# Binder Replacements Against a Bacterial HMA Domain-Containing Protein

The target was an HMA domain-containing protein from Bacteria.

Target sequence: MPRPPAFGGMRLQPGSRSKRPSPRSATRLRNRYMEKKIVKIPAIGGHYSLIEMRDELSLLEGVKDVKVDITTKQARFIWETPATWEKIKERISAIGYPPQE

Starting binder sequence: NPISLEQLEREIEELKERIRRLMKKAGSSEEGRRRLRRLIMIYMFLKYVKRKWKEEGRPPGEELSDEELEELEKEFKKAQ

Folding the sequences together gives this model.
């Protein structure tokens, strides 16, 4: 059985420790901008929705943070290249969290 | 914000219903089965947290001990 993903406070964030804090590639020099989007996702049901979205998005290179507000049903995504909003939106929509744009 | 026991219980019931709906729709697709497995794992984790909370009068700490992790793994195997 795989180790549980980042449930509760036991978590090492998936991939964050393995991501180099000082990238040295020419790619990182040209594309270090982090982008942010806040959207409403009516399907958010609770803290489990955040866990599910984080686990799905851990497969995308460049996604840096996901937070949700379960009262307002808003989610905040932070990413950098090579991730794009279109890829993030596609992935979360596929698992049942389509954003309202 | 910290979850309350009441909120945890509501989330468990909501997730259970979501799993039931997905089971009806998942069919034989590998993506549907993978998503279903993930939701079941989250559901079992939340039930474990609820059980420990009721047994100890407080939620588990943010970090699970090795013993707690082994216990959770055994419950996942039984659910398989």
């Amino acid at each position: 059985m795989p180790r549980p993903p980042a449930f509760g406070g036991m978590r090492l964030q998936p991939g964050s420790r393995s991501k180099r804090p000082s990238p040295r590639s020419a790619t990182r020099l040209r594309n270090r901008y982090m982008e942010k989007k806040i959207v409403k996702i009516p399907a958010i049901g609770g803290h489990y929705s955040l866990i599910e979205m984080r686990d799905e998005l851990s497969l995308l290179e460049g996604v840096k943070d996901v937070k949700v507000d379960i009262t307002t049903k808003q989610a905040r995504f932070i990413w950098e290249t090579p991730a794009t909003w279109e890829k993030i939106k596609e992935r979360i929509s596929a698992i049942g969290y389509p954003p309202q744009e | 914000n910290p979850i309350s026991l009441e909120q945890l219980e509501r989330e468990i019931e909501e997730l259970k219903e979501r799993i039931r709906r997905l089971m009806k729709k998942a069919g034989s697709s590998e993506e549907g089965r993978r998503r279903l497995r993930r939701l079941i794992m989250i559901y079992m984790f939340l039930k474990y947290v609820k059980r420990k909370w009721k047994e100890e009068g407080r939620p588990p700490g943010e970090e699970l001990s090795d013993e707690e992790l082994e216990e959770l793994e055994k419950e996942f195997k039984k659910a398989q």

Every structure here was modelled, and every effect on binding was read from a computed score of the interface; nothing was measured at the bench.

## The H47 contact and the I95 edge

Under I3Q + E73I, the predicted affinity of the binder moved downward, and the starting design remained the current lead. I3, in the N-terminal loop, had rested against target H47; Q3 made no lasting contact. At position 73 in helix 3, isoleucine still touched target M1, as glutamate had. Binder E11 also lost its contacts with Y48. Polar glutamine may have been a poor substitute for a greasy side chain beside H47, but the two replacements were not separated.

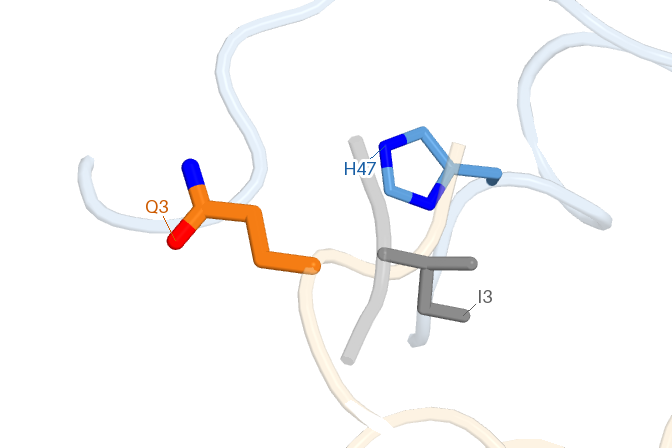
Close-up of I3Q, with the old side chain in gray, the new one in orange and target residue H47 in blue. The close-ups each come from a single predicted structure, whose polar contacts are dashed; the text follows the consensus of the predictions, so the two can differ.

The next round changed helix 2 alone: R35N, computed against the current lead, came out positive for binding and became the new lead. R35 had formed a salt bridge with target E52, bonded to the backbone of I95 and lain against that residue. N35 only grazed I95. Elsewhere, binder E14 gained a hydrogen bond to Y48 and M41 reached F7, while E73 let go of M1. These mixed changes do not clearly account for the predicted gain.

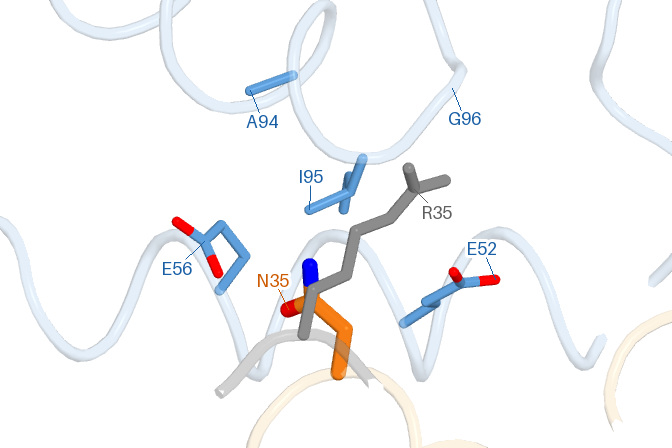
Close-up of R35N beside target residues E52, E56, A94, I95 and G96.

## Around Y48 and the N-terminal loop

The binder carrying E14L + M41R was predicted to underperform the current lead by a wide margin, so it was set aside. In the lead, E14 in helix 1 hydrogen-bonded to target Y48 and lay against it, while M41 in helix 2 sat on P5 and F7. The model could not place the variant reliably, so its new contacts cannot be read. Leucine cannot make E14's side-chain hydrogen bond, which may have contributed.

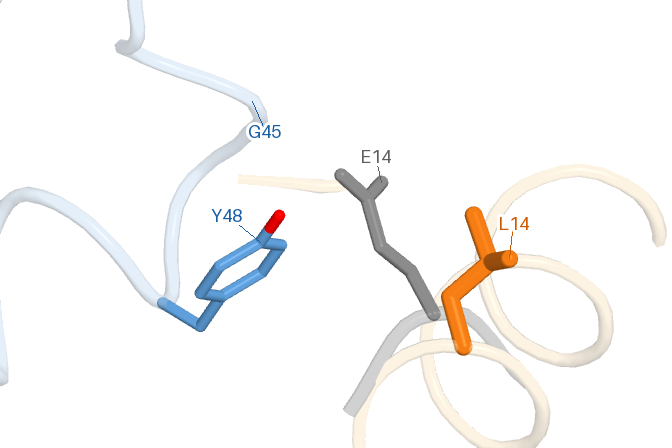
Close-up of E14L laid onto the earlier design's pose, with target residues G45 and Y48.

When N1I was introduced into the current lead, predicted binding declined, and N1 stayed. This loop residue had only brushed target P14; I1 only brushed H47. The binder shifted on the target, and binder V49 lost its contact with L12. Such small changes at position 1 leave the result largely unexplained.

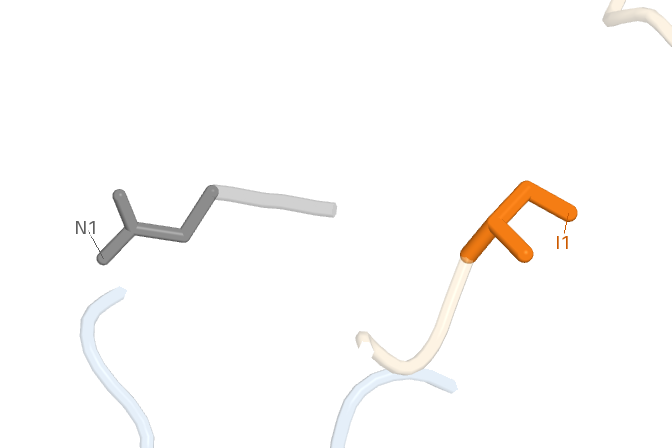
Close-up of N1I, with the old binder laid onto the new pose and no target residue near enough to be drawn.

Variant L15V + N35R, which restored arginine at position 35, was predicted to be strongly affinity-enhancing and became the new lead. V15, in helix 1, still lay against target Y48 as L15 had. R35 bonded to the backbone of A94 and covered I95. The pose shifted, and N1 now hydrogen-bonded to the backbone of V68 and I70, while M41 and F45 lost contacts with F7. The added polar contacts with exposed backbone may have helped, though neither replacement can be credited alone.

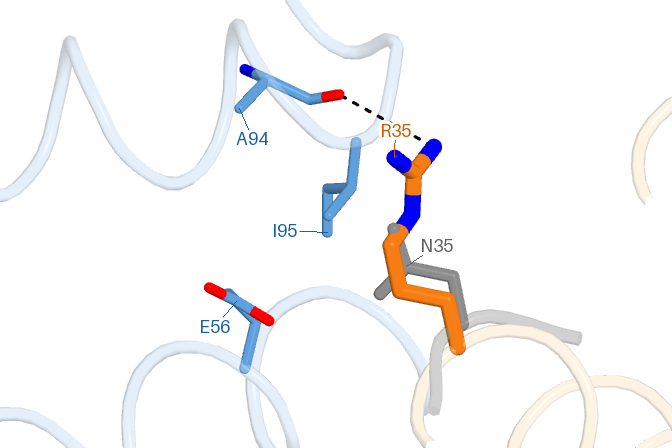
Close-up of N35R beside target residues E56, A94 and I95.

The binder was next changed by E14D + K77R, and what followed was a predicted enhancement; the pair was carried forward. D14 kept both the hydrogen bond and the packing that E14 had made with target Y48. In helix 3, K77 had made no steady contact, whereas R77 formed a salt bridge with D55, despite lying near the like-charged R54. E73 gained a salt bridge with R54, and R38 lost one with D55. The new pairing of opposite charges around R77 is a plausible contributor, but the replacements came together.

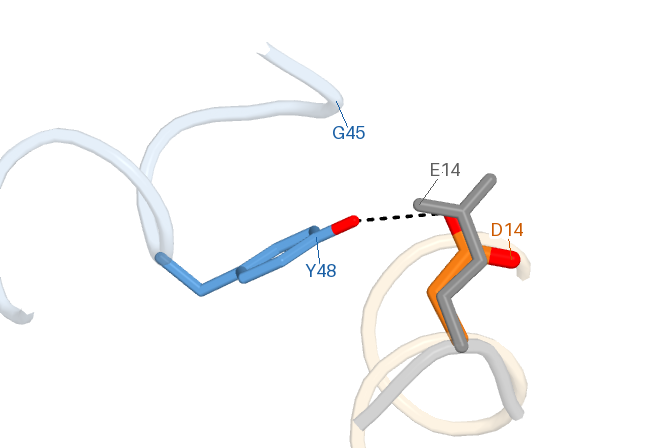
Close-up of E14D beside target residues G45 and Y48.

## The face formed by H47, Y48 and I51

Under L46F, a single replacement in helix 2, predicted affinity moved downward and the lead was unchanged. L46 had barely met target Y48, whereas F46 covered H47, Y48 and I51. N1 and I3 also gained contacts with H47. Against this, D14 lost its hydrogen bond to Y48, and E73 moved off I51. The larger aromatic ring may have bought its own contacts by disturbing others.

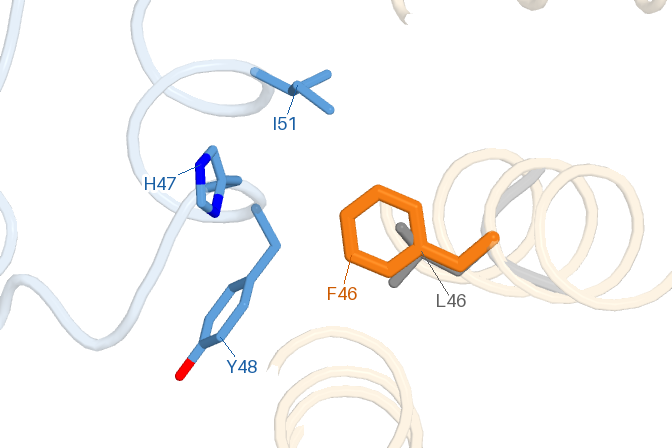
Close-up of L46F, with the old binder laid onto the new pose and target residues H47, Y48 and I51.

Computed against the same lead, M23A + L46F was strongly negative for binding, and neither replacement was kept. Position 23, in helix 1, had no steady target contact before or after. F46 this time lay on F7, Y48 and I51. The pose shifted, costing N1 its hydrogen bonds to the V68 and I70 backbone and its contact with D69, although R38 gained a salt bridge with D55. As before, the bulky ring may have added contact locally while polar contacts were lost elsewhere.

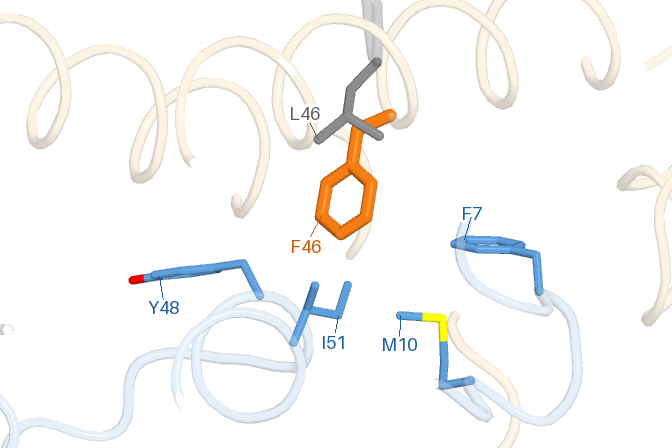
Close-up of L46F in the M23A + L46F variant, with the old binder laid onto the new pose and target residues F7, M10, Y48 and I51.

The binder carrying Q7M + F45W was predicted to fall far short of the current lead, which therefore stood. Q7, in helix 1, had lightly touched target G45, G46 and I70; M7 touched nothing steadily. In helix 2, F45 had sat on I51, but W45 lay on P4, P5 and F7 instead. New salt bridges joined E31 to R91 and R35 to E56, yet N1 lost its backbone hydrogen bonds. Tryptophan's greater bulk may have favored the shifted arrangement.

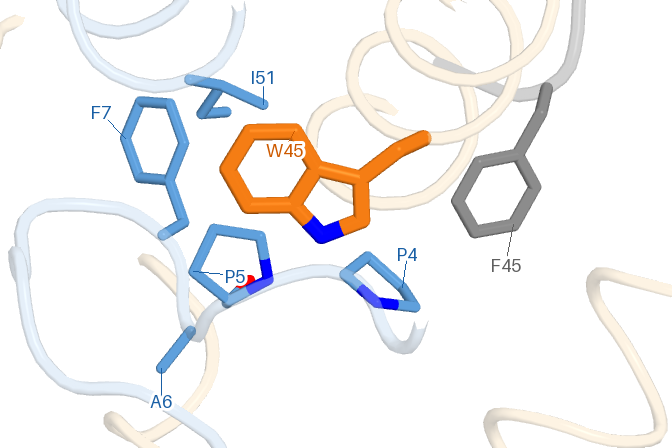
Close-up of F45W, with the old binder laid onto the new pose and target residues P4, P5, A6, F7 and I51.

When L69F + E73D was introduced into the current lead, predicted binding declined, and both original residues were retained. In helix 3, F69 kept L69's contact with target H47 and added I51. D73, however, lost the packing on I51 and the salt bridge with R54 that E73 had made. N1 also lost its hydrogen bond to the V68 backbone. Aspartate is shorter than glutamate, so it may not have reached R54; the effect of F69 remains unresolved.

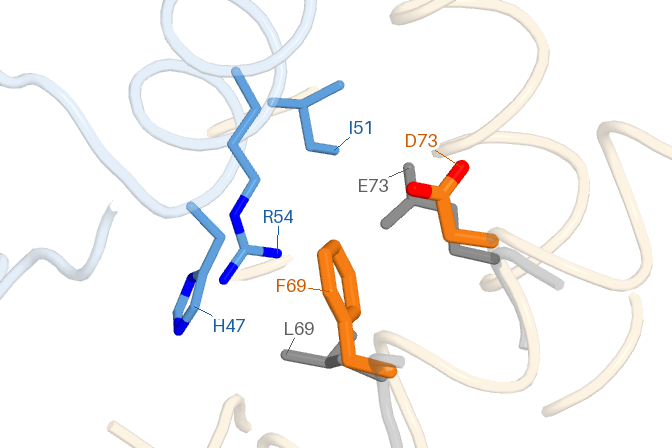
Close-up of L69F and E73D beside target residues H47, I51 and R54.

## The acidic patch of E52, D55 and E56

Variant R18N + R38N was predicted to be affinity-preserving, about level with the current lead, and was not carried forward. R18 in helix 1 had lain on target Y48 and paired with E52; R38 in helix 2 had covered E52, D55 and E56 and paired with E56. Both asparagines kept only faint contacts, with Y48 and D55 respectively. The uncharged side chains gave up two salt bridges without a predicted net cost, a result the contacts do not explain.

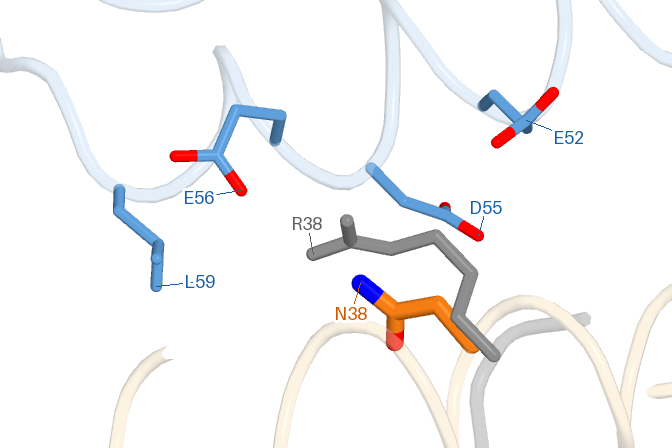
Close-up of R38N beside target residues E52, D55, E56 and L59.

The binder was then changed by V15L + R77K, and a predicted impairment followed, leaving V15 and R77 in place. L15 still packed against target Y48. K77 barely reached D55, where R77 had held a salt bridge. The pose shifted: I3 and E11 gained contacts with H47, but R18 gave up its salt bridge with E52 and E73 left I51. Arginine's broader charged group may engage D55 better than lysine's, although the pair does not isolate that effect.

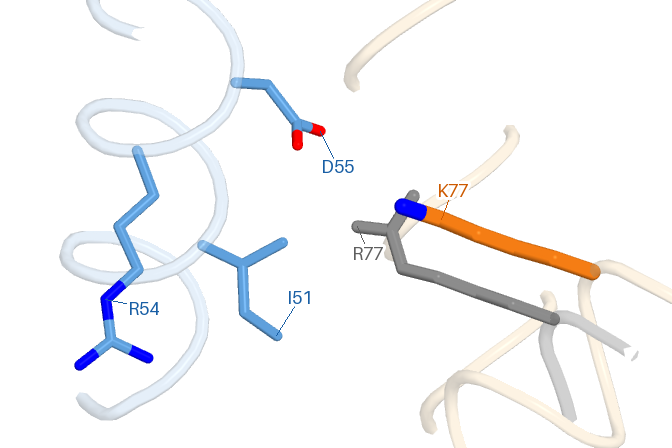
Close-up of R77K beside target residues I51, R54 and D55.

Under R34K + L69Q, predicted affinity moved sharply downward, and the lead was kept. K34, in helix 2, preserved the salt bridge with target E56 but not R34's packing on L59. In helix 3, Q69 lost L69's contact with H47. The pose shifted as well, and R18 lost its salt bridge with E52. Replacing greasy L69 with a polar side chain may have weakened the fit near H47, but R34K changed in the same round.

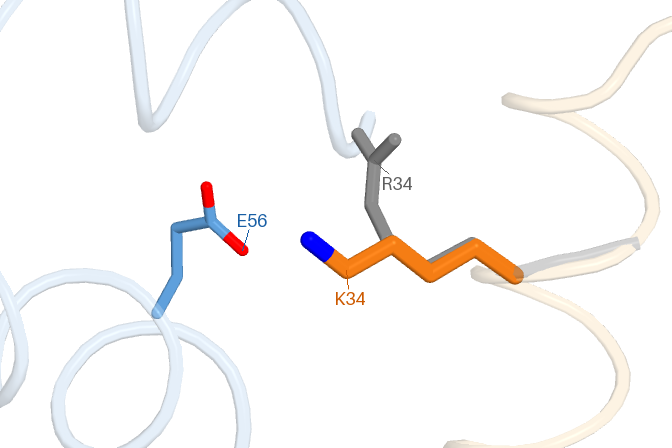
Close-up of R34K, with the old binder laid onto the new pose and target residue E56.

Computed against the current lead, the helix 2 pair R35Y + I42V was strongly negative for binding and was dropped. R35 had lain on target I95, and I42 on Y48, I51 and E52. With no dependable placement for the variant, the fate of those contacts is unknown. Valine is smaller than isoleucine and may have filled the space less well, but Y35 could equally have mattered.

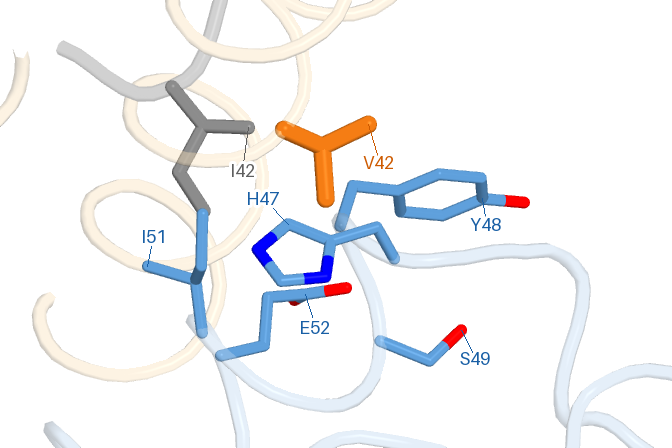
Close-up of I42V laid onto the earlier design's pose, with target residues H47, Y48, S49, I51 and E52.

## The G46–Y48 backbone and the V68–I70 strand edge

The binder carrying E11Y + R35M was predicted to underperform the current lead heavily, so E11 and R35 remained. E11, in helix 1, had packed around target G46, H47 and Y48 and hydrogen-bonded to the backbone of the latter two; R35 had covered I95. The modelled pose was too uncertain to show what replaced these contacts. Tyrosine brings bulk and lacks glutamate's negative charge, a possible handicap at position 11.

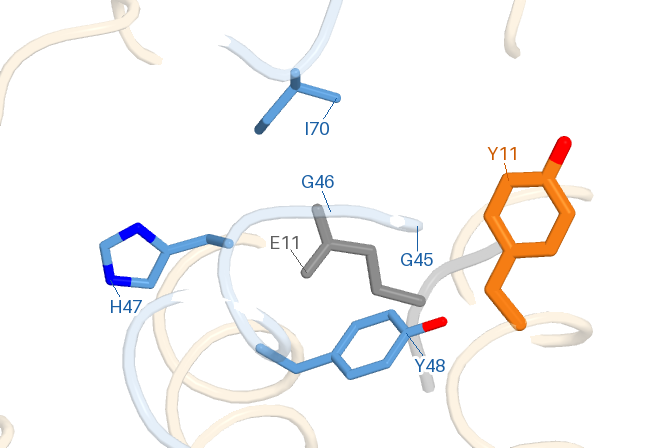
Close-up of E11Y laid onto the earlier design's pose, with target residues G45, G46, H47, Y48 and I70.

When E11N was introduced by itself, predicted binding declined and glutamate stayed. N11 still packed on target Y48, but its backbone hydrogen bond moved to G45. The pose shifted, giving E31, R34 and R35 new salt bridges with R91, D55 and E56, while N1 lost its bonds to V68 and I70. Asparagine is shorter and uncharged, and may not have held the H47–Y48 backbone as glutamate did.

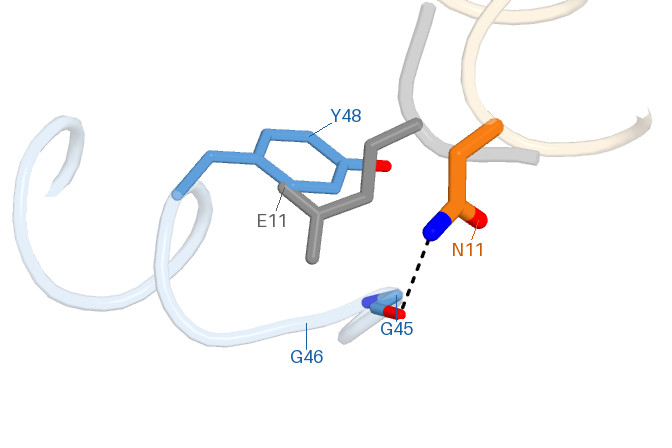
Close-up of E11N, with the old binder laid onto the new pose and target residues G45, G46 and Y48.

Variant N1R + R38F was predicted to be strongly affinity-lowering, and the lead did not change. N1 had hydrogen-bonded to the backbone of target V68 and I70 and lain on D69 and I70; R1 scarcely touched V68. F38 lay on I51, E52 and D55, but could not keep R38's salt bridge with E56. E73 also lost its pairing with R54. The larger, charged R1 may have suited the strand edge poorly, though F38 is an equally possible cause.

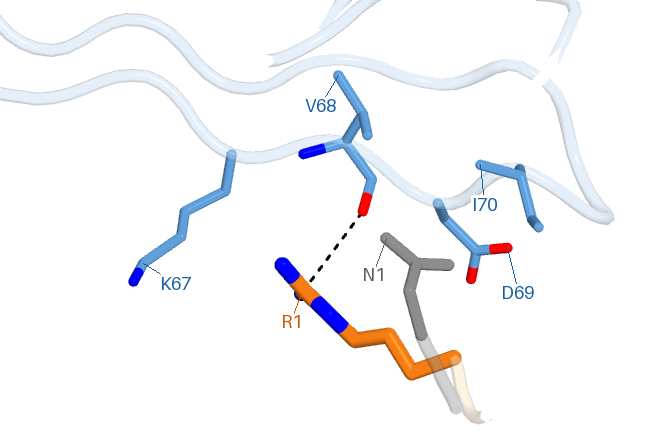
Close-up of N1R beside target residues K67, V68, D69 and I70.

The binder was changed by E11R + R38H, and what followed was a large predicted impairment; the pair was rejected. R11 paired with target E52 and hydrogen-bonded to Y97, abandoning E11's contacts around G46, H47 and Y48. H38 packed on I51 and D55 and bonded to D55. The binder adopted a different pose altogether. Reversing the charge at position 11 may have drawn that side chain toward acidic E52 instead.

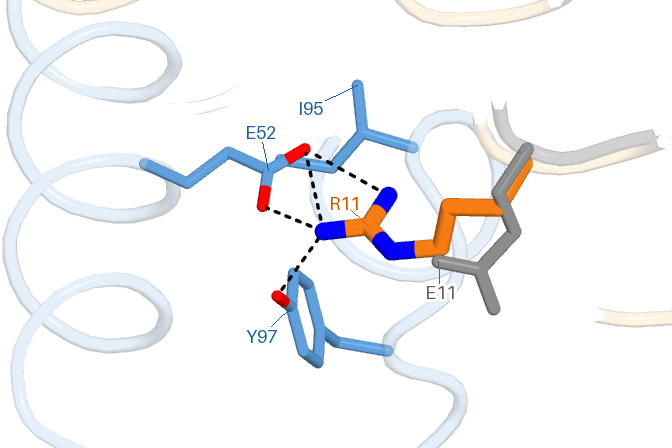
Close-up of E11R, with the old binder laid onto the new pose and target residues E52, I95 and Y97.

Under R35K + R38M, predicted affinity moved downward, and both arginines were retained. K35 only skimmed target I95. M38 still lay on E52, but lost contact with D55 and E56, including the salt bridge with E56. L39 and E73 also lost packing, while E70 gained a salt bridge with K67. Uncharged methionine cannot pair with the acidic patch, which may have contributed, but K35 changed alongside it.

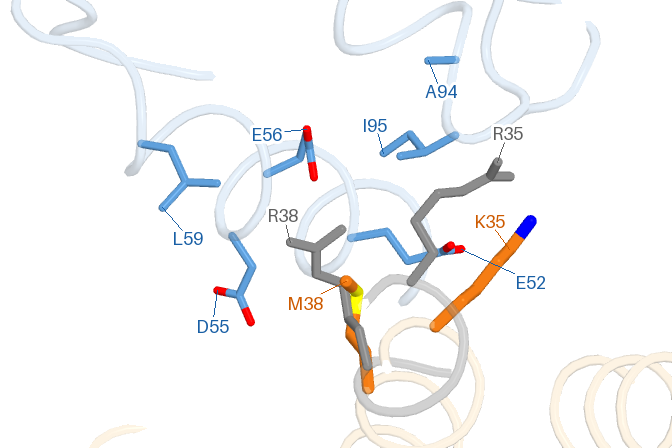
Close-up of R38M and R35K beside target residues E52, D55, E56, L59, A94 and I95.

## The final complex

The overall best was the design carried forward from E14D + K77R, predicted to bind far better than the start. It differed from the start by E14D, L15V and K77R, with R35 restored.

Final binder sequence: NPISLEQLEREIEDVKERIRRLMKKAGSSEEGRRRLRRLIMIYMFLKYVKRKWKEEGRPPGEELSDEELEELEKEFRKAQ

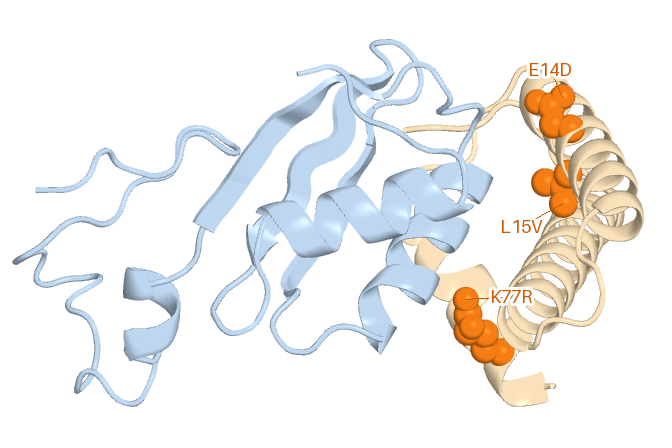
The whole final complex, with the target in pale blue, the binder in pale orange and the side chains that differ from the start as orange spheres.

## What this target favors in a binder

The predictions favored an acid at position 11, where it can hold the target's H47–Y48 backbone. Asparagine alone lowered predicted binding, and tyrosine and arginine appeared only in losing pairs. Next to it, D14 and V15 met Y48 in the final design. The evidence for V15 over leucine is consistent but always came with a second replacement.

At the strand edge, N1 supplied polar contacts to V68 and I70. Isoleucine lowered predicted binding in an earlier lead, before those contacts had formed; arginine did so only in a pair.

Facing E52, D55 and E56, positive side chains are a sensible choice, with R77 better supported than lysine. Not every salt bridge was needed, however: asparagine at both 18 and 38 left the prediction about level. Position 35 depended on its surroundings, since asparagine helped one lead and arginine returned within a stronger one. Glutamate at 73 can pair with R54, though its replacements were never isolated.

Greasy side chains at 42, 45 and 69 suit the surface around H47, Y48 and I51, but their exact preferences remain uncertain. Position 46 is clearer: phenylalanine alone lowered predicted binding despite touching more of the target. The predictions therefore advise against adding bulk there, and against judging a replacement by its own new contacts while ignoring those lost elsewhere.